# Fitting a minibinder to a DinB-like protein

Let's begin with the surface we are covering. Our target is a DinB-like domain-containing protein from Bacillaceae, and the sequence may represent just one domain of it. The binder lies across a patch of helices and loops where aromatic and aliphatic side chains sit beside lysines, histidines and an arginine.

Here is the target: MNKTFQSFSEMTDDIRSLKNEDVHLLIQTVQKDKWSIREIIAHLYGWDRFNLQEMVPLMDDRATLPAFPDHDTHNKKVISELKGKSVYEIIDLFIETRQRLVDELQKMEPKATFKIGTGKREFSNESFTKIFIKHDSHHLQQIRNEL

And here is our starting design, a minibinder of 69 residues: NEEDEFDLLLALAFFRGYSIQMLMRVLDFFDDEDEDEEEVVEDMDEDERYFFRELADEFRRLRRRLRRQ

In silico complex, binder last:
């Protein structure tokens, strides 16, 4: 497994380790209008689910994938859909979905490229994955700051 | 190299709290030599325009340093 996909997969270890933390730290809202750790994990899961369901099936050489959706609408919908689920259930959903997403991303031909929305930039499965690796790193730092 | 510049731009955008959608707009801006900055920020509010211009200036400075190595 190449280093990029290995790193993307290893995020599941970081998220799984949160099961060892005090549950009150995971569900609390420290500041008004900020996500709890539970909601951050939900957000990560929601993007992985979107990518697995909507982007990966369309990935092919010279394809044009749809634009990413309006982020505020997407994020609110994901968090709302997961209302009533425990943080442990959301962690398990993230791990399962990330594992499937990594498997699917690795199936694409490494030299194949595609565009997203109306943009001109060509992405490979690897450069696409790097976007979400950096997104993970940002949110993982956000999580660690709350622990 | 180009991979380092891509990684740098991703890091700068997420540090400033950009959504994935806004990151895509930033990437498109720096990929298009003819892209007019004023057209890109046209539909942004005042805070978004300010942060976009600050990000663009910082990226240009850091990119020049990377290319000098």
């Amino acid at each position: 497994m190449n280093k990029t996909f290995q790193s993307f997969s290893e995020m599941t270890d970081d998220i799984r380790s949160l099961k060892n933390e005090d549950v009150h730290l995971l569900i609390q809202t420290v500041q008004k209008d900020k996500w709890s750790i539970r909601e951050i994990i939900a957000h990560l899961y929601g993007w992985d689910r979107f990518n697995l369901q909507e982007m990966v099936p369309l990935m092919d050489d010279r394809a044009t994938l749809p634009a990413f959706p309006d982020h505020d609408t997407h994020n609110k919908k994901v968090i709302s859909e997961l209302k009533g689920k425990s943080v442990y259930e959301i962690i398990d959903l993230f791990i399962e979905t990330r594992q499937r997403l990594v498997d699917e991303l690795q199936k694409m031909e490494p030299k194949a490229t595609f565009k997203i929305g109306t943009g001109k930039r060509e992405f490979s499965n690897e450069s696409f994955t790097k976007i979400f690796i950096k997104h993970d790193s940002h949110h993982l730092q956000q999580i660690r700051n709350e622990l | 190299n180009e991979e380092d510049e891509f990684d740098l731009l991703l890091a700068l955008a997420f540090f400033r709290g950009y959504s994935i959608q806004m990151l895509m707009r930033v990437l498109d801006f720096f990929d298009d030599e003819d892209e007019d900055e004023e057209e890109v920020v046209e539909d942004m509010d005042e805070d978004e325009r300010y942060f976009f211009r600050e990000l663009a200036d910082e990226f240009r400075r850091l990119r020049r340093r990377l290319r000098r190595q």

Nothing here has been tested at the bench: the structures and all changes in binding are computed predictions.

At the outset, the binder's first helix lays Phe6, Leu10 and Phe14 along the target's helix that carries Lys130, Lys134 and His138. Its second helix sets Ile20, Met24 and Leu27 against a surface that includes the target's Trp47, Phe68 and Phe123. Each mutant is built from the current lead and compared with it. Every edit is in the binder.

## The first helix and the target's lysines

We start with Ala11Asp, and predicted binding is improved. The alanine makes no lasting contact, whereas the aspartate rests against the target's Lys134 and forms a salt bridge with it. Giving that positive charge a partner is the likely benefit, and Asp11 is carried forward.

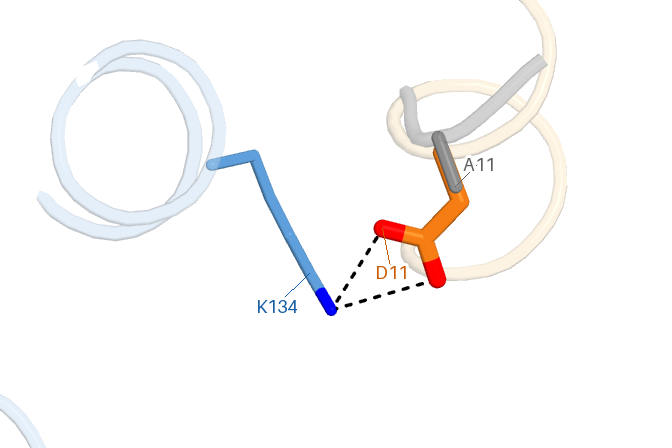
Ala11Asp beside the target's Lys134, with the old side chain in gray, the new one in orange and target residues in blue. The close-ups each come from a single predicted structure, whose polar contacts are dashed; the description keeps to bonds found in a majority of the models.

Next comes Asp7Glu, which also ranks higher. The aspartate only grazes the target's Lys130 and Lys134. Glutamate, one methylene longer, lies against both and forms salt bridges with them. The charge is the same, so reach seems to be what counts. Glu7 joins the current lead.

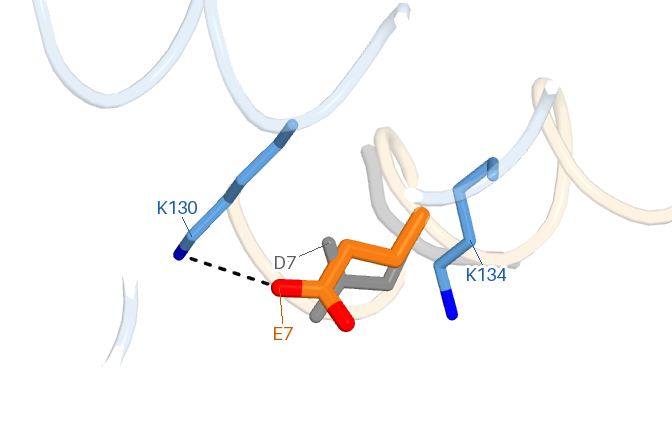
Asp7Glu with the target's Lys130 and Lys134.

With Glu7Arg, predicted binding is sharply reduced. The salt bridges disappear, and a positive side chain now sits near the target's Lys134, probably repelling it. The binder's Phe6 also loses the target's Phe123, and its Phe14 loses Ile131. We keep the glutamate.

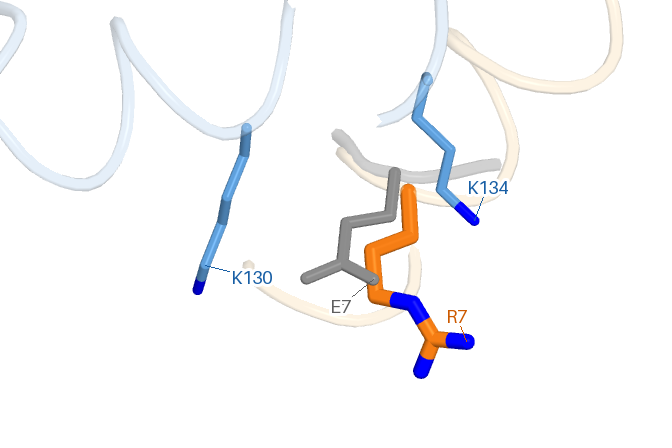
Glu7Arg with the target's Lys130 and Lys134.

## The second and fourth helices

Ile20Val leaves predicted binding essentially unchanged. Valine, a carbon smaller, still nestles against the target's Trp47, Phe68 and Phe132, though it lets go of His135. Either branched hydrophobic residue appears to suit this aromatic pocket. The current lead keeps isoleucine.

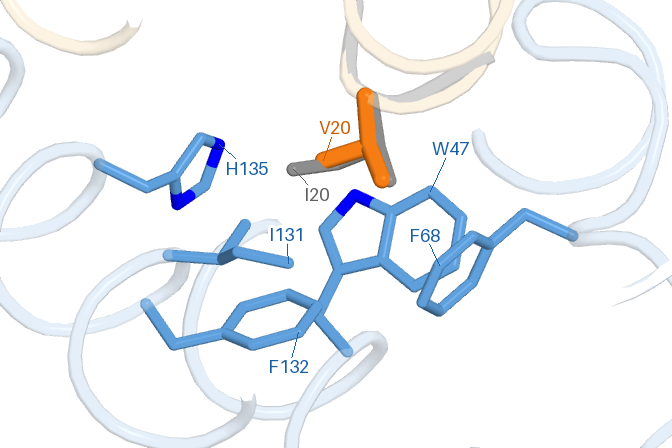
Ile20Val among the target's Trp47, Phe68, Ile131, Phe132 and His135.

Over in the fourth helix, the Asp47Glu mutant ranks about level with the current lead. Neither side chain engages the target in any sustained way, so the extra length has nothing to reach. The edit is set aside.

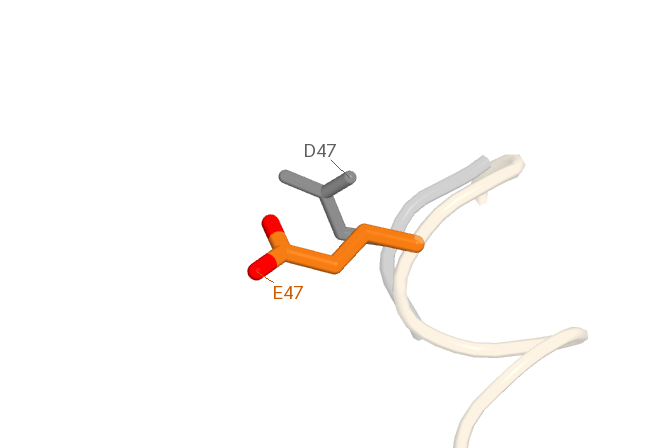
Asp47Glu, with no target residue near enough to draw.

Arg65Glu, in the same helix, again leaves predicted binding about where it was. This is a full charge reversal, but both residues stay clear of the target, which probably explains the indifference. Arg65 stays.

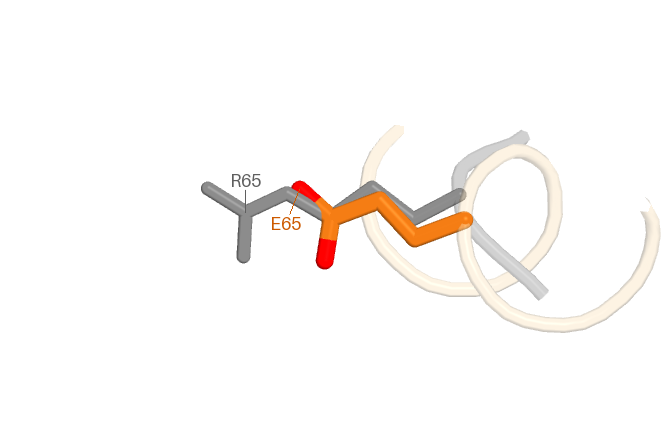
Arg65Glu, with no target residue close by to show.

## Along the first helix and across to the second

Back at position 7, Glu7Leu ranks about the same as the current lead. Leucine cannot form salt bridges, yet it still lies against the target's Lys130 and Lys134, while the binder's Leu27 slips off Phe123. Remember that a lysine has a long hydrocarbon stem. Covering those stems may serve as well as pairing with the charges, so this position seems to want reach without a positive charge. We stay with Glu7.

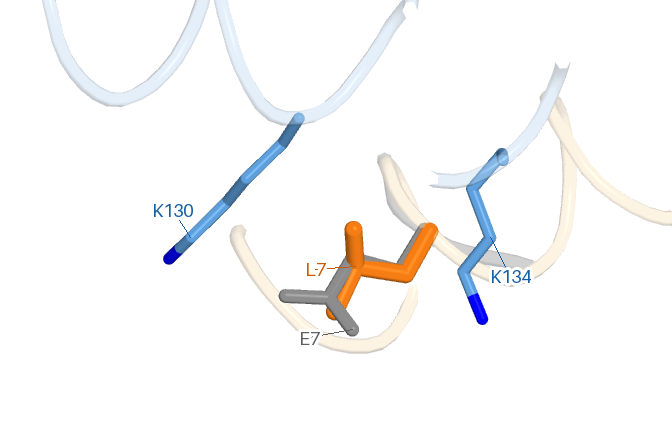
Glu7Leu with the target's Lys130 and Lys134.

For Phe15Tyr, predicted binding is effectively unchanged. Either ring just brushes the target's His138, and the added hydroxyl finds no evident partner. The edit is not kept.

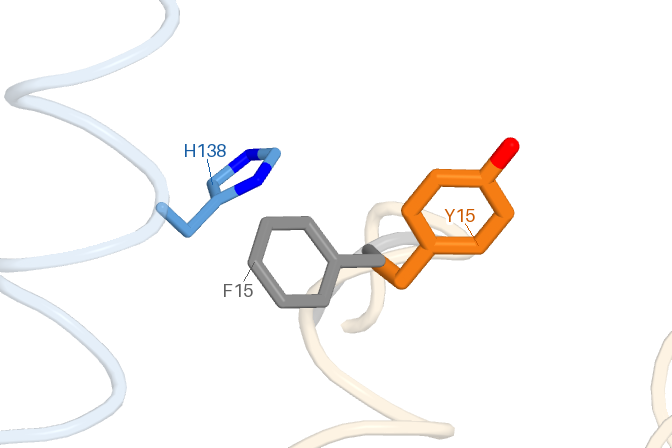
Phe15Tyr near the target's His138.

Now we combine Phe6Leu, Phe15Val and Leu27His, and the mutant ranks far lower. In the current lead, Phe6 sits against the target's Arg121, Phe123 and Ser127, Leu27 meets Arg121 and Phe123, and Phe15 skims His138. The mutant cannot be placed reliably on the target, so we have no new contacts to read. Disturbing the packing around Phe123 is a plausible cause, but this mutant alone cannot assign blame. All three edits are dropped.

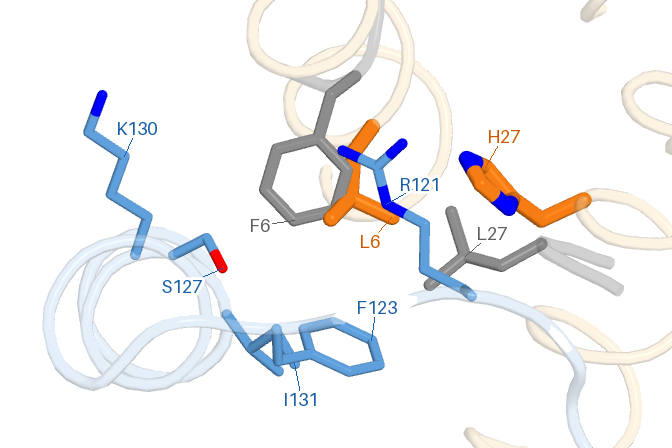
Phe6Leu and Leu27His with the target's Arg121, Phe123, Ser127, Lys130 and Ile131.

Met24Phe brings a large reduction in predicted binding. Methionine touches the target's Phe68, Ile116 and Phe123; the ring keeps these and adds Phe128, Ile131 and Phe132. The binder's Phe6 and Leu27 gain contact with Ile131, and Leu27 makes a backbone hydrogen bond to Arg121. But Phe6 loses Phe123, Phe14 loses Ile131, and Glu7 loses its salt bridge to Lys130. Perhaps the rigid ring shifts the binder where flexible methionine adapts. More contact need not mean a better fit, and Met24 remains.

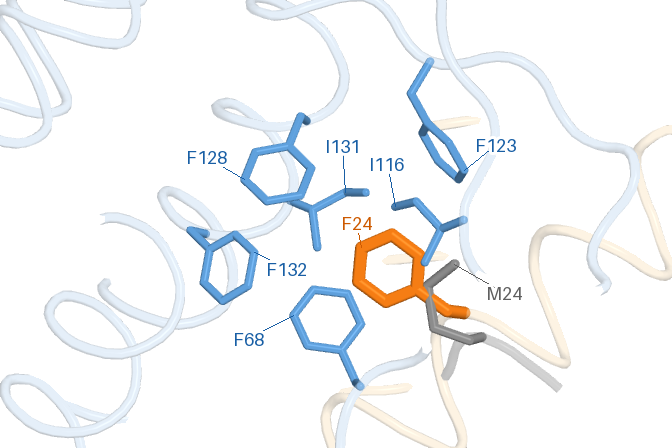
Met24Phe among the target's Phe68, Ile116, Phe123, Phe128, Ile131 and Phe132.

## The first helix and the neighboring loop

Asp11Glu ranks lower than the current lead. The salt bridge from position 11 to the target's Lys134 dwindles to a glancing contact. The binder's Glu7 loses that lysine too, and its Phe6 leaves Arg121. Its Asp28 and Asp32 pick up the target's Gly119 and Lys120, apparently without making up the difference. The shorter acid seems to fit better here, and we retain it.

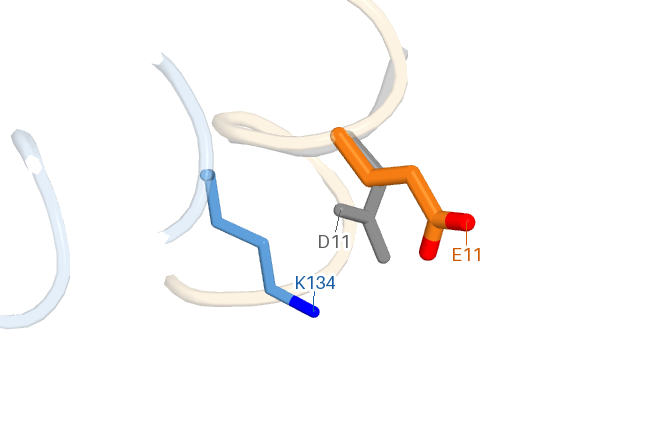
Asp11Glu beside the target's Lys134.

With Glu3Gln, predicted binding is more or less unchanged. Glutamate forms a salt bridge with the target's Lys130, while neutral glutamine hardly meets it. This pairing at the end of the helix seems dispensable, perhaps because Glu7 also serves that lysine. Glu3 stays in place.

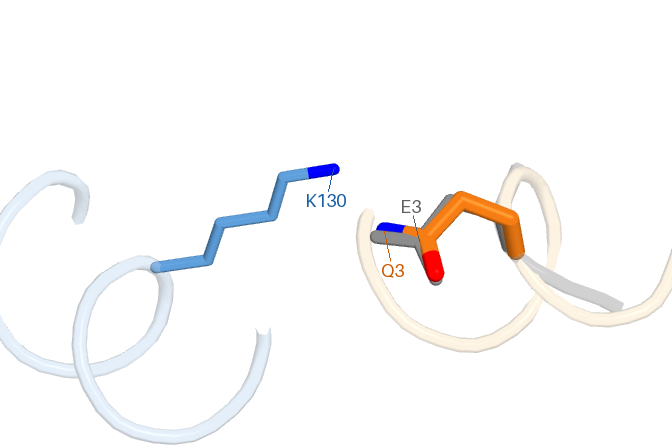
Glu3Gln beside the target's Lys130.

Taken together, Leu10Phe, Asp11Pro and Ser19Glu greatly reduce predicted binding. The original residues all touch the target: Leu10 at Lys130, Ile131 and Lys134, Asp11 through its salt bridge, and Ser19 at His71. No trustworthy arrangement emerges for this mutant. Proline removes the charge and tends to break helices, and phenylalanine may crowd the site, but we cannot separate the effects. None is carried forward.

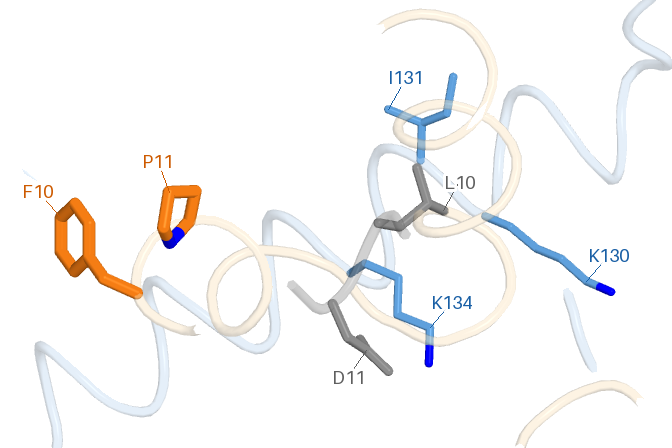
Leu10Phe and Asp11Pro, laid onto the earlier design's pose, with the target's Lys130, Ile131 and Lys134.

## Around the target's Arg121 and Phe123

Phe6Leu on its own ranks far lower. Where the ring spans the target's Arg121, Phe123 and Ser127, leucine manages only a faint touch on Arg121. The binder's Glu7 also loses its salt bridge to Lys134, although Asp32 gains one to Lys120. A broad, flat ring appears necessary here, and this edit could by itself account for the earlier combination's fall. We keep Phe6.

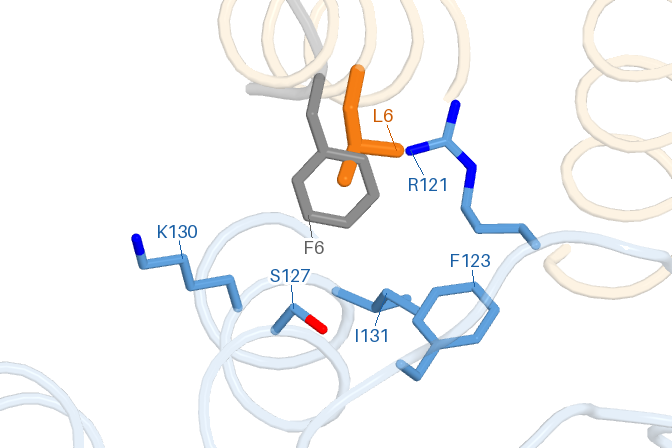
Phe6Leu with the target's Arg121, Phe123, Ser127, Lys130 and Ile131.

Predicted binding is also much reduced by Leu27Trp. Tryptophan keeps the target's Arg121 but loses Phe123. Around it, the binder's Phe6 trades Ser127 for Ile131, Phe14 loses Ile131, and the salt bridge from Glu7 to Lys134 breaks. Its Asp28 and Asp31 gain contacts with Gly119 and the backbone of Arg121. The bulky ring may be nudging both helices out of position, so Leu27 stays.

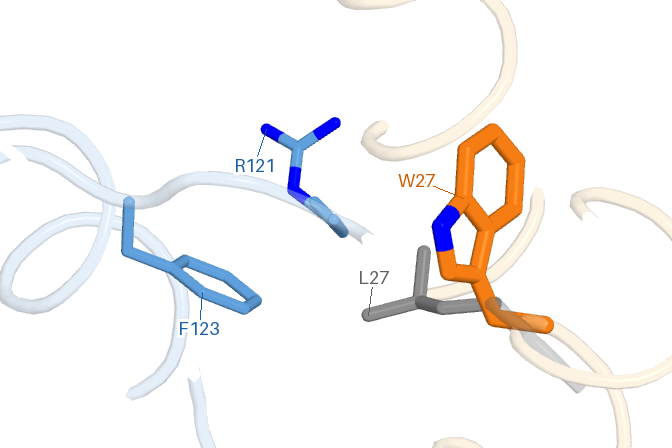
Leu27Trp with the target's Arg121 and Phe123.

## The aromatic pocket and the first helix

The next mutant carries Leu9Met, Ile20Val and Gln21Thr, and predicted binding is improved. Position 9 stays off the target, and Val20 keeps the pocket contacts, this time including His135. Glutamine at 21 only skirts the target's Pro69, Asp70 and His71, whereas threonine makes a hydrogen bond to the backbone of Pro69. Elsewhere, the binder's Phe6, Asp28 and Asp32 gain Ile131, Gly119 and Lys120 respectively, while Leu27 loses Phe123.

The hydrogen bond is an attractive explanation, since Ile20Val alone changed little, but Thr21 is never tried by itself. All three edits enter the current lead.

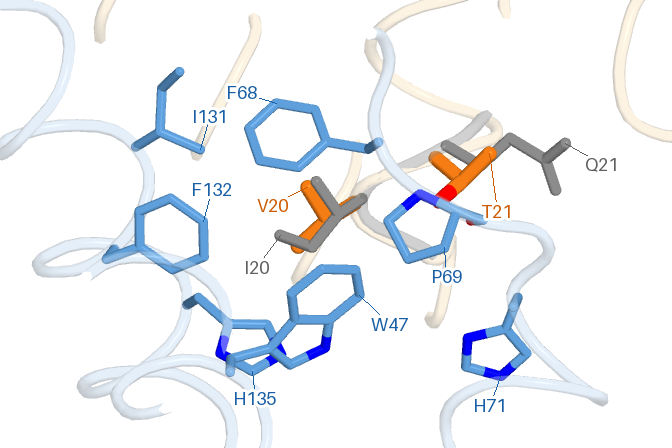
Ile20Val and Gln21Thr with the target's Trp47, Phe68, Pro69, His71, Ile131, Phe132 and His135.

On this background, Asp11Glu again ranks lower. This time glutamate keeps both the contact and the salt bridge with the target's Lys134, so the contacts do not explain the drop. A salt bridge alone seems not to be the whole story, and Asp11 stays.

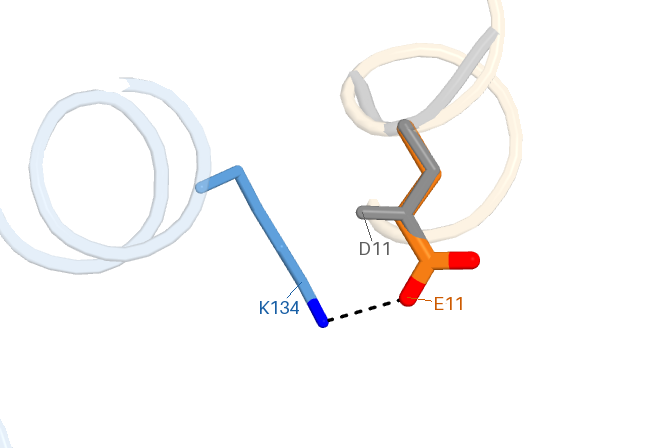
Asp11Glu in the updated lead, beside the target's Lys134.

## What this target wants

The best design overall carries Asp7Glu, Leu9Met, Ala11Asp, Ile20Val and Gln21Thr. It ranks far higher than the start, and its interface is predicted with confidence.

Its sequence is: NEEDEFELMLDLAFFRGYSVTMLMRVLDFFDDEDEDEEEVVEDMDEDERYFFRELADEFRRLRRRLRRQ

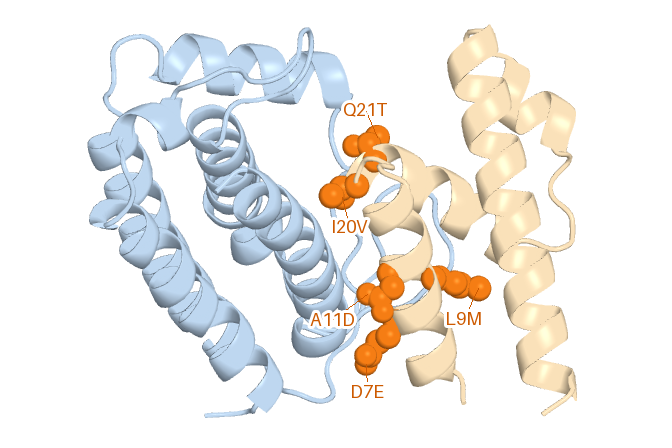
The final complex, with the target in pale blue, the binder in pale orange and side chains that differ from the start as orange spheres.

So what do the predictions favor? They favor a hydrophobic center with well-matched shapes. On the binder's first helix, that means an aromatic ring at position 6 against the target's Arg121 and Phe123, with Leu10 and Phe14 continuing along Ile131 and Lys134, though neither of those two is varied alone. On the second helix, it means valine or isoleucine at 20, flexible methionine at 24 and the modest bulk of leucine at 27.

Around that center, the predictions favor aspartate at 11 for the target's Lys134, and a side chain at 7 that reaches Lys130 and Lys134, either glutamate or leucine. Threonine at 21 belongs to a favored combination, and the binder's Asp31 and Asp32 pair with the target's Arg121 and Lys120. The edits tried at 3, 15, 47 and 65 matter little.

The predictions argue against a positive charge at 7, the longer acid at 11, shrinking the ring at 6 to leucine, and bulky aromatics at 24 or 27, even when those add contacts.